Scientist: The target is a DUF1491 family protein: MSHTMRLTSSMWVAAYVRRCHVEGAYAVVTRRGSPEAGAVFVVLDRLDGTRTLFSQAPQALIPDGEVRDRLFIALDNVADAEAVKARMEREIKFDPDLWIVDVEDRNGRHFLELA

The starting design is a 94-residue minibinder: GLEEMFAALRAILLDAVDNQFRDLPFFKRALEEFRRRFPGISEEVVLRARRFYDTGARYFSIRRERGEPIDPGPFIEYQRRKADTLIAAARELA

Computed backbone of the complex, before any changes:
Amino acid sequence: MSHTMRLTSSMWVAAYVRRCHVEGAYAVVTRRGSPEAGAVFVVLDRLDGTRTLFSQAPQALIPDGEVRDRLFIALDNVADAEAVKARMEREIKFDPDLWIVDVEDRNGRHFLELA
Amino acid sequence: GLEEMFAALRAILLDAVDNQFRDLPFFKRALEEFRRRFPGISEEVVLRARRFYDTGARYFSIRRERGEPIDPGPFIEYQRRKADTLIAAARELA
Repeated sequence: MSHTMRLTSSMWVAAYVRRCHVEGAYAVVTRRGSPEAGAVFVVLDRLDGTRTLFSQAPQALIPDGEVRDRLFIALDNVADAEAVKARMEREIKFDPDLWIVDVEDRNGRHFLELA
Repeated sequence: GLEEMFAALRAILLDAVDNQFRDLPFFKRALEEFRRRFPGISEEVVLRARRFYDTGARYFSIRRERGEPIDPGPFIEYQRRKADTLIAAARELA
């Protein structure tokens, strides 16, 4: 019932990058968005030519309302660098406020909570 | 047609903005009715409309938590511009 104070996008991204580094996965912000509430996208590079693009799941898709601050879904049909670039150019047209974080991990670890 | 669909979607987004994103159940019902009325709408556009709501709601929630009892007008205008950006991109997609 009670809600904790929500992190801004900038604070969430900084904490996420730090967590990746603590776990030994390289992470970097490749696009800064709106500091307060910009939606976050995460690109996981498995270092084998494949990538997974995660988008932040909208609250409207979550039946119980607010359970977790940010949940993610993996986007279908986006599996390599060229596809990721094309998709993100399209996403930016819809929402210029979005953030992009790149994460590299050979074992596919991403440390996100999935919707 | 397409223009009627985009006008209807825009109205839903701007209503959410004008209510400062305070009524999620109403937004969900309006969007469900919109999808029934326009079943050809791209699911990607629907997802982006939901993301628009989520980011807008977060935007106003954070400002309230910071103790900003300030005129919401500039923030509402900002969100209206984001709604127009979304609709413009949806038209380019169509």

How does it sit on the target?

Colleague: Mainly through helices 3 and 4. On helix 3, Leu47 and Asp54 lie against target Pro58, Thr55 against target Ala39, and Ile62 against target Thr8. On helix 4, Thr85 meets target Pro96, while Leu86 and Ala89 cover target Phe94. Salt bridges flank these patches. All structures and outcomes here come from computation, and none has been checked by experiment.

Scientist: What does glutamine in place of the binder's Arg50 do?

Colleague: Predicted binding is stronger. Arginine rests on target Pro58, and glutamine keeps that contact while adding target Ala60 and Leu61, so a shorter, neutral side chain may fit this loop better. Nearby, binder Arg51 trades its salt bridge with target Glu91 for a hydrogen bond to the backbone of target Gln56. This variant becomes the parent sequence, the basis for further mutations.

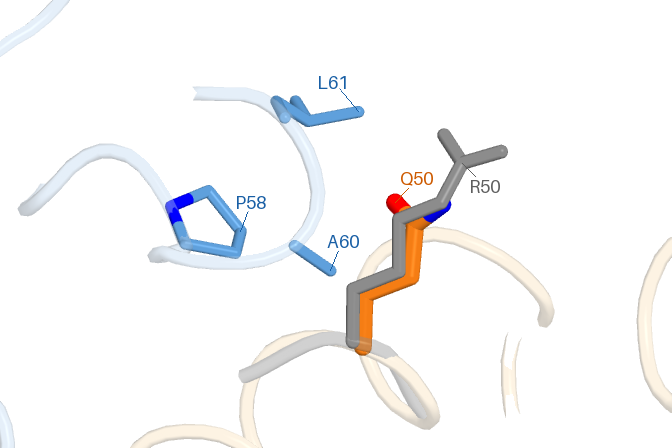
Glutamine (orange) in place of binder Arg50 (gray), with target Pro58, Ala60 and Leu61 in blue. Each close-up shows one of several predicted models, with close polar atoms joined by dashes; the text counts only contacts that most of the models share.

Scientist: And glutamate in place of the binder's Ile62?

Colleague: The calculation strongly disfavors it. Isoleucine sits against target Thr8, whereas glutamate only grazes target Arg6 and Leu7. The likely cost is exchanging nonpolar packing for a charge that forms no salt bridge.

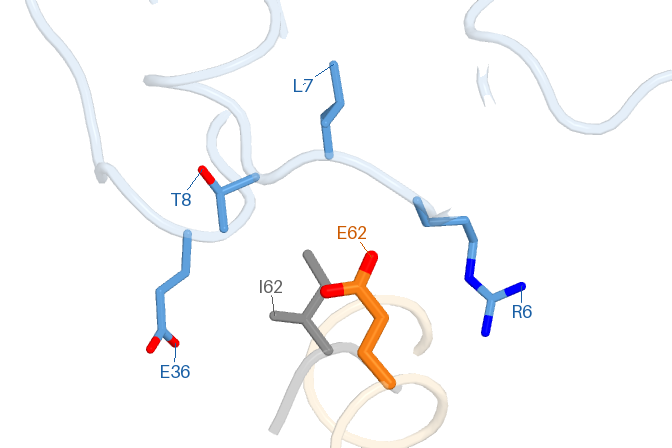
Glutamate in place of binder Ile62, with target Arg6, Leu7, Thr8 and Glu36.

Scientist: How about glutamine in place of Asp54?

Colleague: Predicted binding is weaker. Aspartate touches target Pro58 and hydrogen-bonds to the backbone of target Gln59. Glutamine bonds to the backbone of target Ala57 instead, and binder Leu24, Lys28 and Gln50 lose contact with target Ala60. The longer side chain seems to change how this loop is seated.

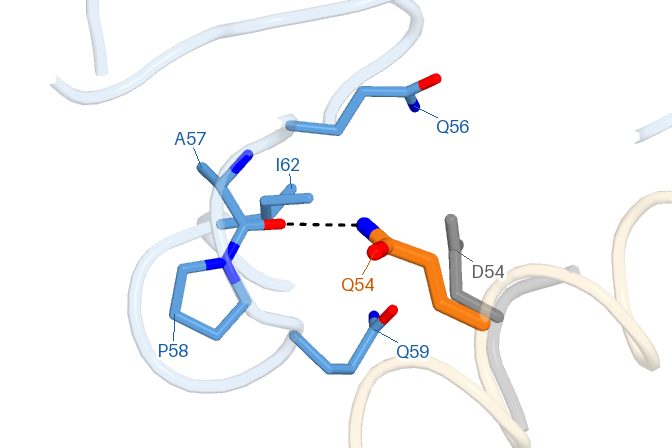
Glutamine in place of binder Asp54, with target Ala57, Pro58 and Gln59.

Scientist: On helix 4, what about isoleucine in place of Leu86?

Colleague: That variant is heavily disfavored by the calculation. Both side chains contact target Phe94, but with isoleucine, neighboring binder Thr85 comes off target Pro96. Isoleucine branches at its beta carbon, close to the backbone, which may disturb this stretch of helix.

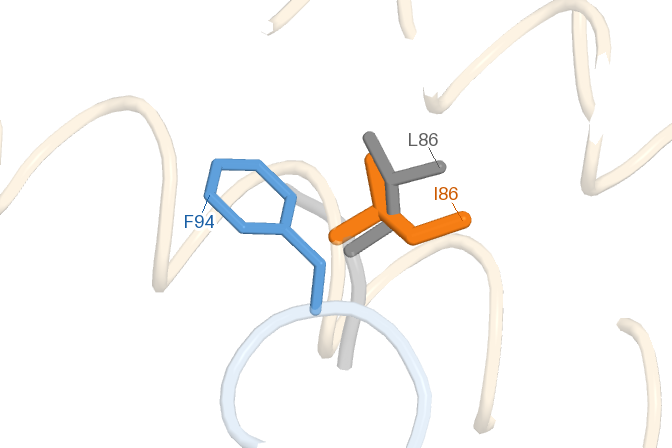
Isoleucine in place of binder Leu86, beside target Phe94.

Scientist: And valine in place of Leu86?

Colleague: Predicted binding is again much weaker. Valine gives up leucine's contact with target Phe94 and finds no lasting substitute. Binder Thr85 gains a hydrogen bond to that phenylalanine's backbone but leaves target Pro96. Valine is also beta-branched, so the cause may be shared.

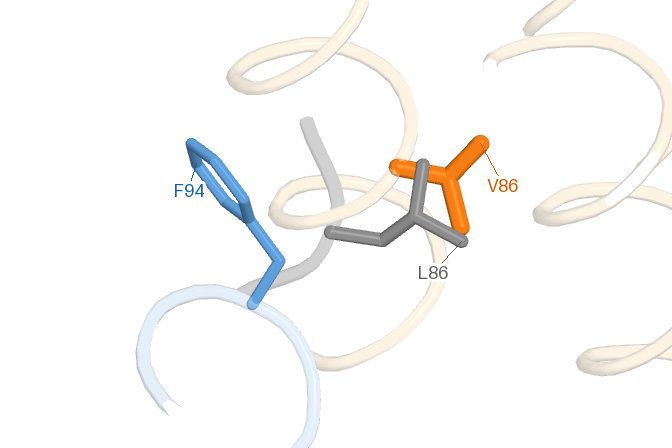
Valine in place of binder Leu86, beside target Phe94.

Scientist: What happens with threonine in place of Val45?

Colleague: The calculation favors it, and it joins Gln50 in the parent sequence. Valine at this helix 3 position has no consistent contact with the target, and threonine only brushes target Phe94. A hydroxyl might suit a partly exposed site, but the contacts don't explain the gain.

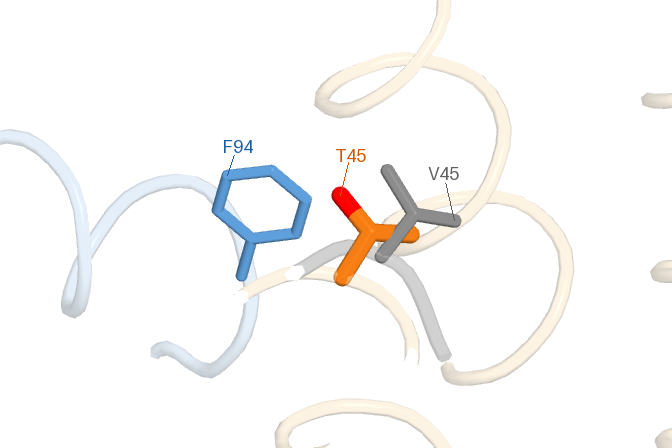
Threonine in place of binder Val45, near target Phe94.

Scientist: How does tryptophan in place of Thr55 fare?

Colleague: Predicted binding falls sharply. Threonine fits against target Ala39, while tryptophan lies on target Ala37 instead, and binder Lys82 loses its packing against target Asp97. There is probably too little room for an indole ring where helix 3 meets this loop.

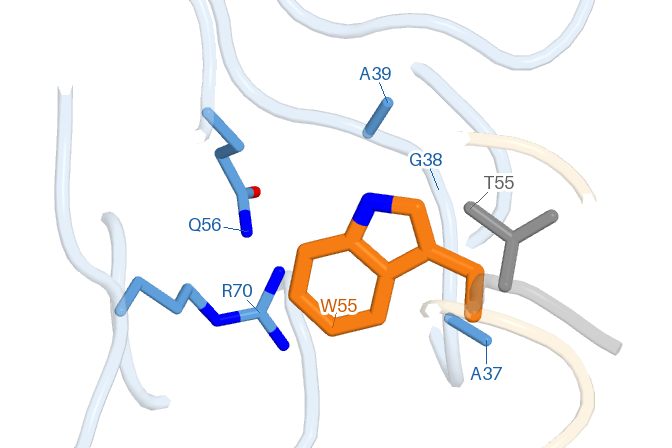
Tryptophan in place of binder Thr55, with target Ala37, Gly38 and Ala39.

Scientist: And tyrosine in place of Ser61?

Colleague: The prediction is essentially unchanged, so serine stays. Serine hardly reaches target Arg6, whereas the tyrosine ring lies against it. Added contact with a flexible side chain at the edge of the site may be worth little.

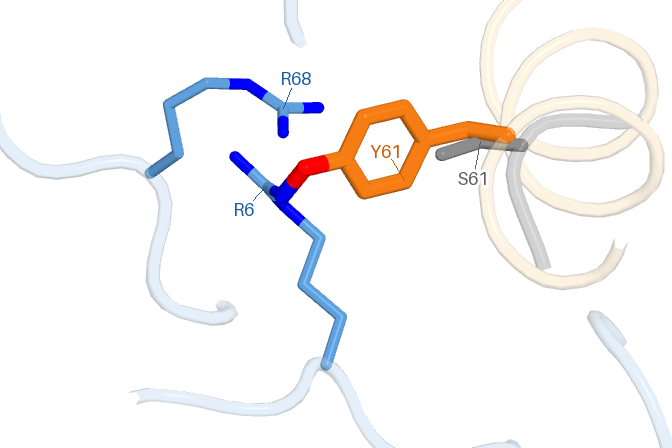
Tyrosine in place of binder Ser61, with target Arg6 and Arg68.

Scientist: What about asparagine in place of Thr85?

Colleague: It is strongly disfavored by the calculation. Threonine's contact with target Pro96 disappears, and asparagine merely skims target Lys93. Threonine offers a methyl group to the nonpolar proline ring, which a polar amide presumably cannot replace.

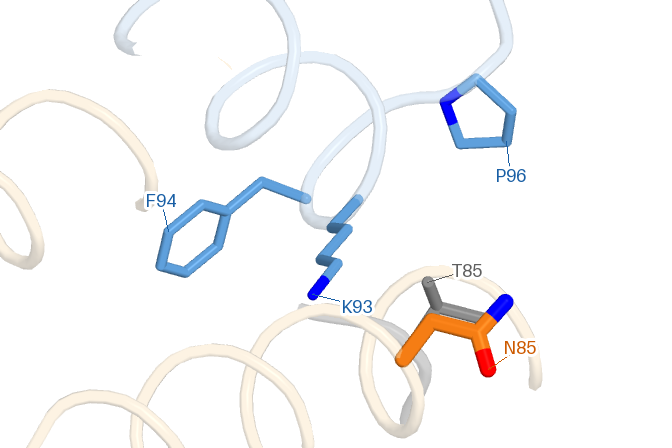
Asparagine in place of binder Thr85, with target Lys93, Phe94 and Pro96.

Scientist: What does glutamate in place of Leu93 do?

Colleague: Predicted binding stays about level, and the mutation isn't kept. Leucine, near the end of helix 4, leans on target Arg90 and Phe94. Glutamate still touches the phenylalanine and forms a salt bridge with the arginine, which perhaps only compensates for the lost packing.

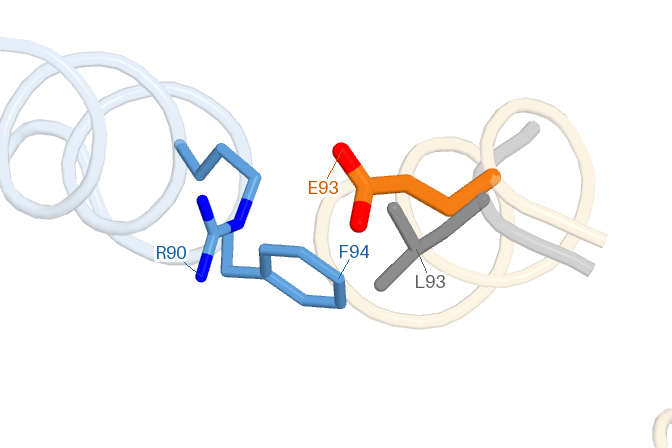
Glutamate in place of binder Leu93, with target Arg90 and Phe94.

Scientist: And glycine in place of Ala89?

Colleague: The calculation disfavors it. Alanine nestles against target Lys93 and Phe94, but glycine scarcely reaches the phenylalanine, and binder Ala90 loses contact with it too. Both the missing methyl group and glycine's tendency to loosen helices could contribute.

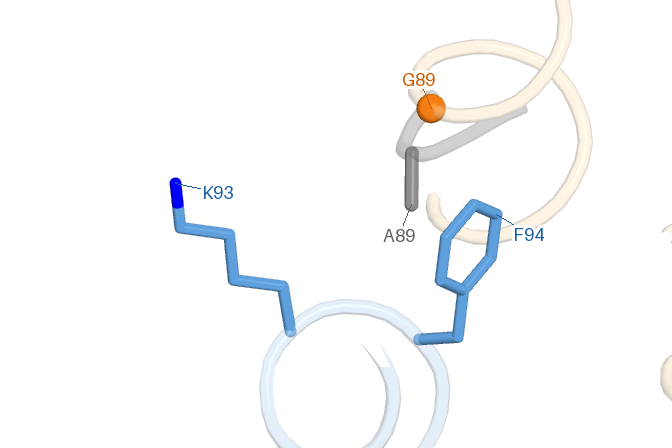
Glycine in place of binder Ala89, with target Lys93 and Phe94.

Scientist: Back on helix 3, how about arginine in place of Leu47?

Colleague: Predicted binding is far weaker. In the parent sequence, leucine occupies a nonpolar patch formed by target Pro58 and Ile73. Arginine loses those contacts and brings its positive charge near target Arg87, so repulsion probably compounds the loss of packing.

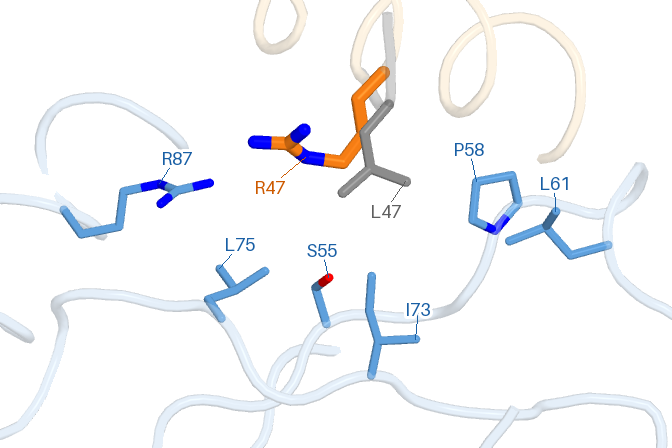
Arginine in place of binder Leu47, with target Pro58, Ile73 and Arg87.

Scientist: What happens with phenylalanine in place of Thr85?

Colleague: The calculation disfavors it by a wide margin. Threonine rests on target Pro96, but this variant cannot be placed reliably on the target, so its contacts are unknown. Taken with the asparagine result, it suggests the site needs something both compact and partly nonpolar.

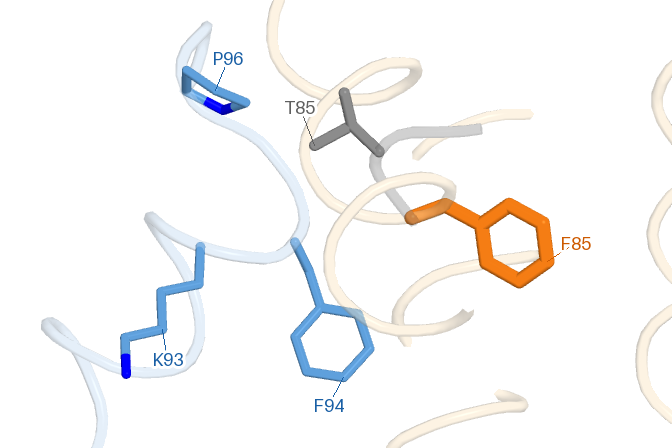
Phenylalanine in place of binder Thr85, overlaid on the parent sequence's pose, with target Lys93, Phe94 and Pro96.

Scientist: How does valine in place of Leu86 fare now that the parent sequence has Thr45?

Colleague: Predicted binding is much weaker in this background too. Position 86 again loses its hold on target Phe94, and this time binder Arg48 does as well. Binder Thr85 again bonds to that phenylalanine's backbone, which hints at a similar local shift.

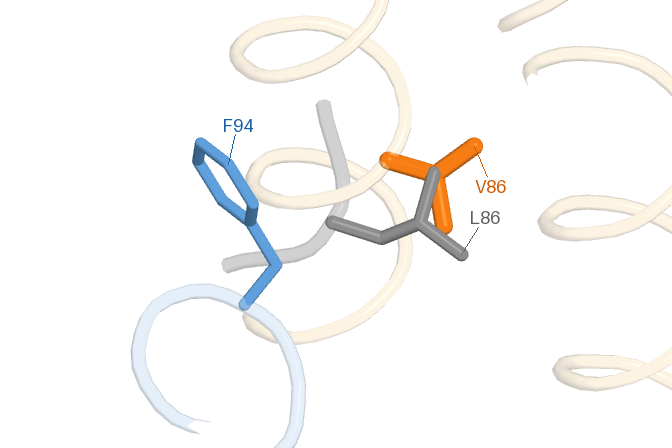
Valine in place of binder Leu86, with target Phe94.

Scientist: And glutamine in place of Leu86?

Colleague: The calculation has no real preference, so leucine stays. Glutamine makes only glancing contact with target Phe94 yet is tolerated, while isoleucine keeps the contact and fares badly. Packing on that ring therefore can't explain the series. The likelier requirement is a helix-friendly side chain without a beta branch, which describes both leucine and glutamine.

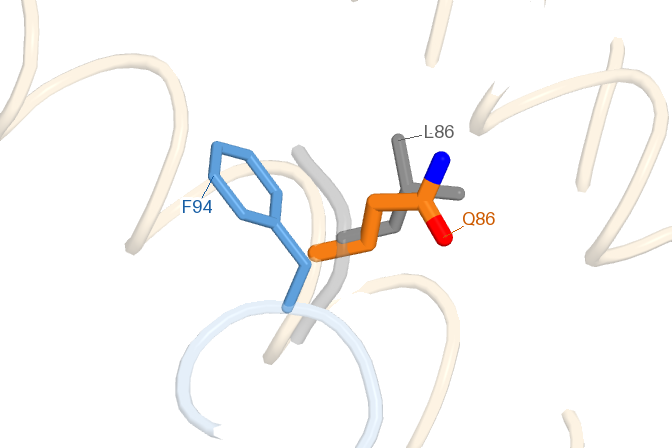
Glutamine in place of binder Leu86, beside target Phe94.

Scientist: What about alanine in place of Arg48?

Colleague: Predicted binding is stronger, and the mutation enters the parent sequence. Arginine touches target Phe94 and forms a salt bridge with target Glu91, but sits close to target Arg87 and Arg90. Alanine keeps the ring contact without the charge. Binder Glu44 gains a salt bridge with target Arg90, and binder Thr45 settles against target Phe94. Relief of repulsion plausibly outweighs the losses, which include the old salt bridge and binder Leu47's contact with target Ile73.

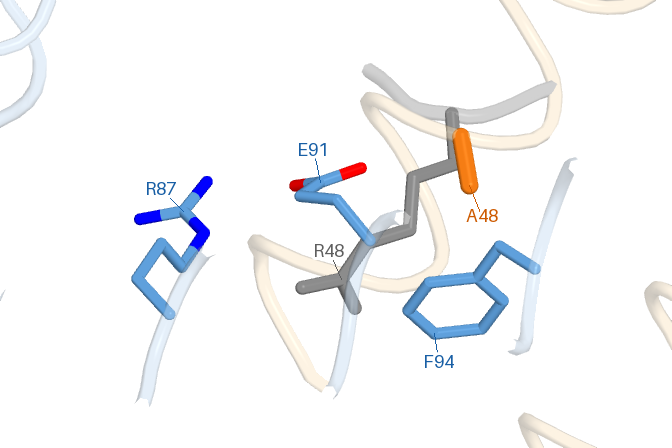
Alanine in place of binder Arg48, with target Arg87, Glu91 and Phe94.

Scientist: Which design ranks highest overall?

Colleague: The one combining Thr45, Ala48 and Gln50, whose predicted binding is far stronger than the starting design's: GLEEMFAALRAILLDAVDNQFRDLPFFKRALEEFRRRFPGISEETVLAAQRFYDTGARYFSIRRERGEPIDPGPFIEYQRRKADTLIAAARELA

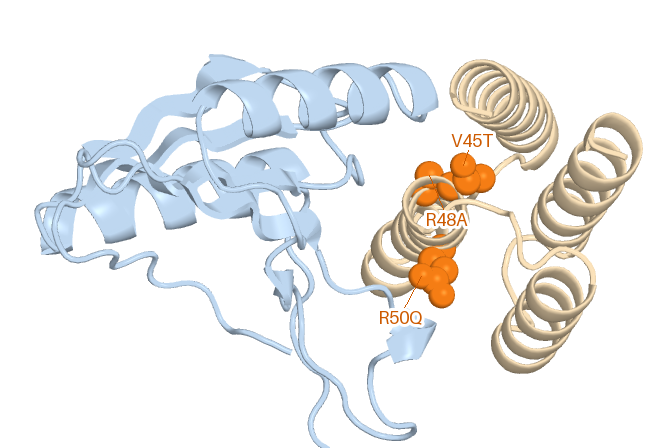
The final complex, with the target pale blue, the binder pale orange and side chains that differ from the start as orange spheres.

Scientist: So what does this target want from a binder?

Colleague: The predictions favor close-fitting side chains on its nonpolar patches: Leu47 on target Pro58, Thr55 on target Ala39, Ile62 on target Thr8, Thr85 on target Pro96 and Ala89 on target Phe94. Along the target's Pro58 loop, they favor neutral Gln50 and short Asp54 with its backbone hydrogen bond. Near target Phe94 and the neighboring arginines, they prefer small, uncharged Thr45 and Ala48. The confidently modelled final interface also pairs binder Glu44, Arg51 and Lys82 with opposite charges, though no variant probes those positions.

The calculation argues against arginine at binder positions 47 and 48, glutamate at 62, large rings at 55 and 85, asparagine at 85 and glycine at 89. At 86, it accepts leucine or glutamine and disfavors the beta-branched isoleucine and valine.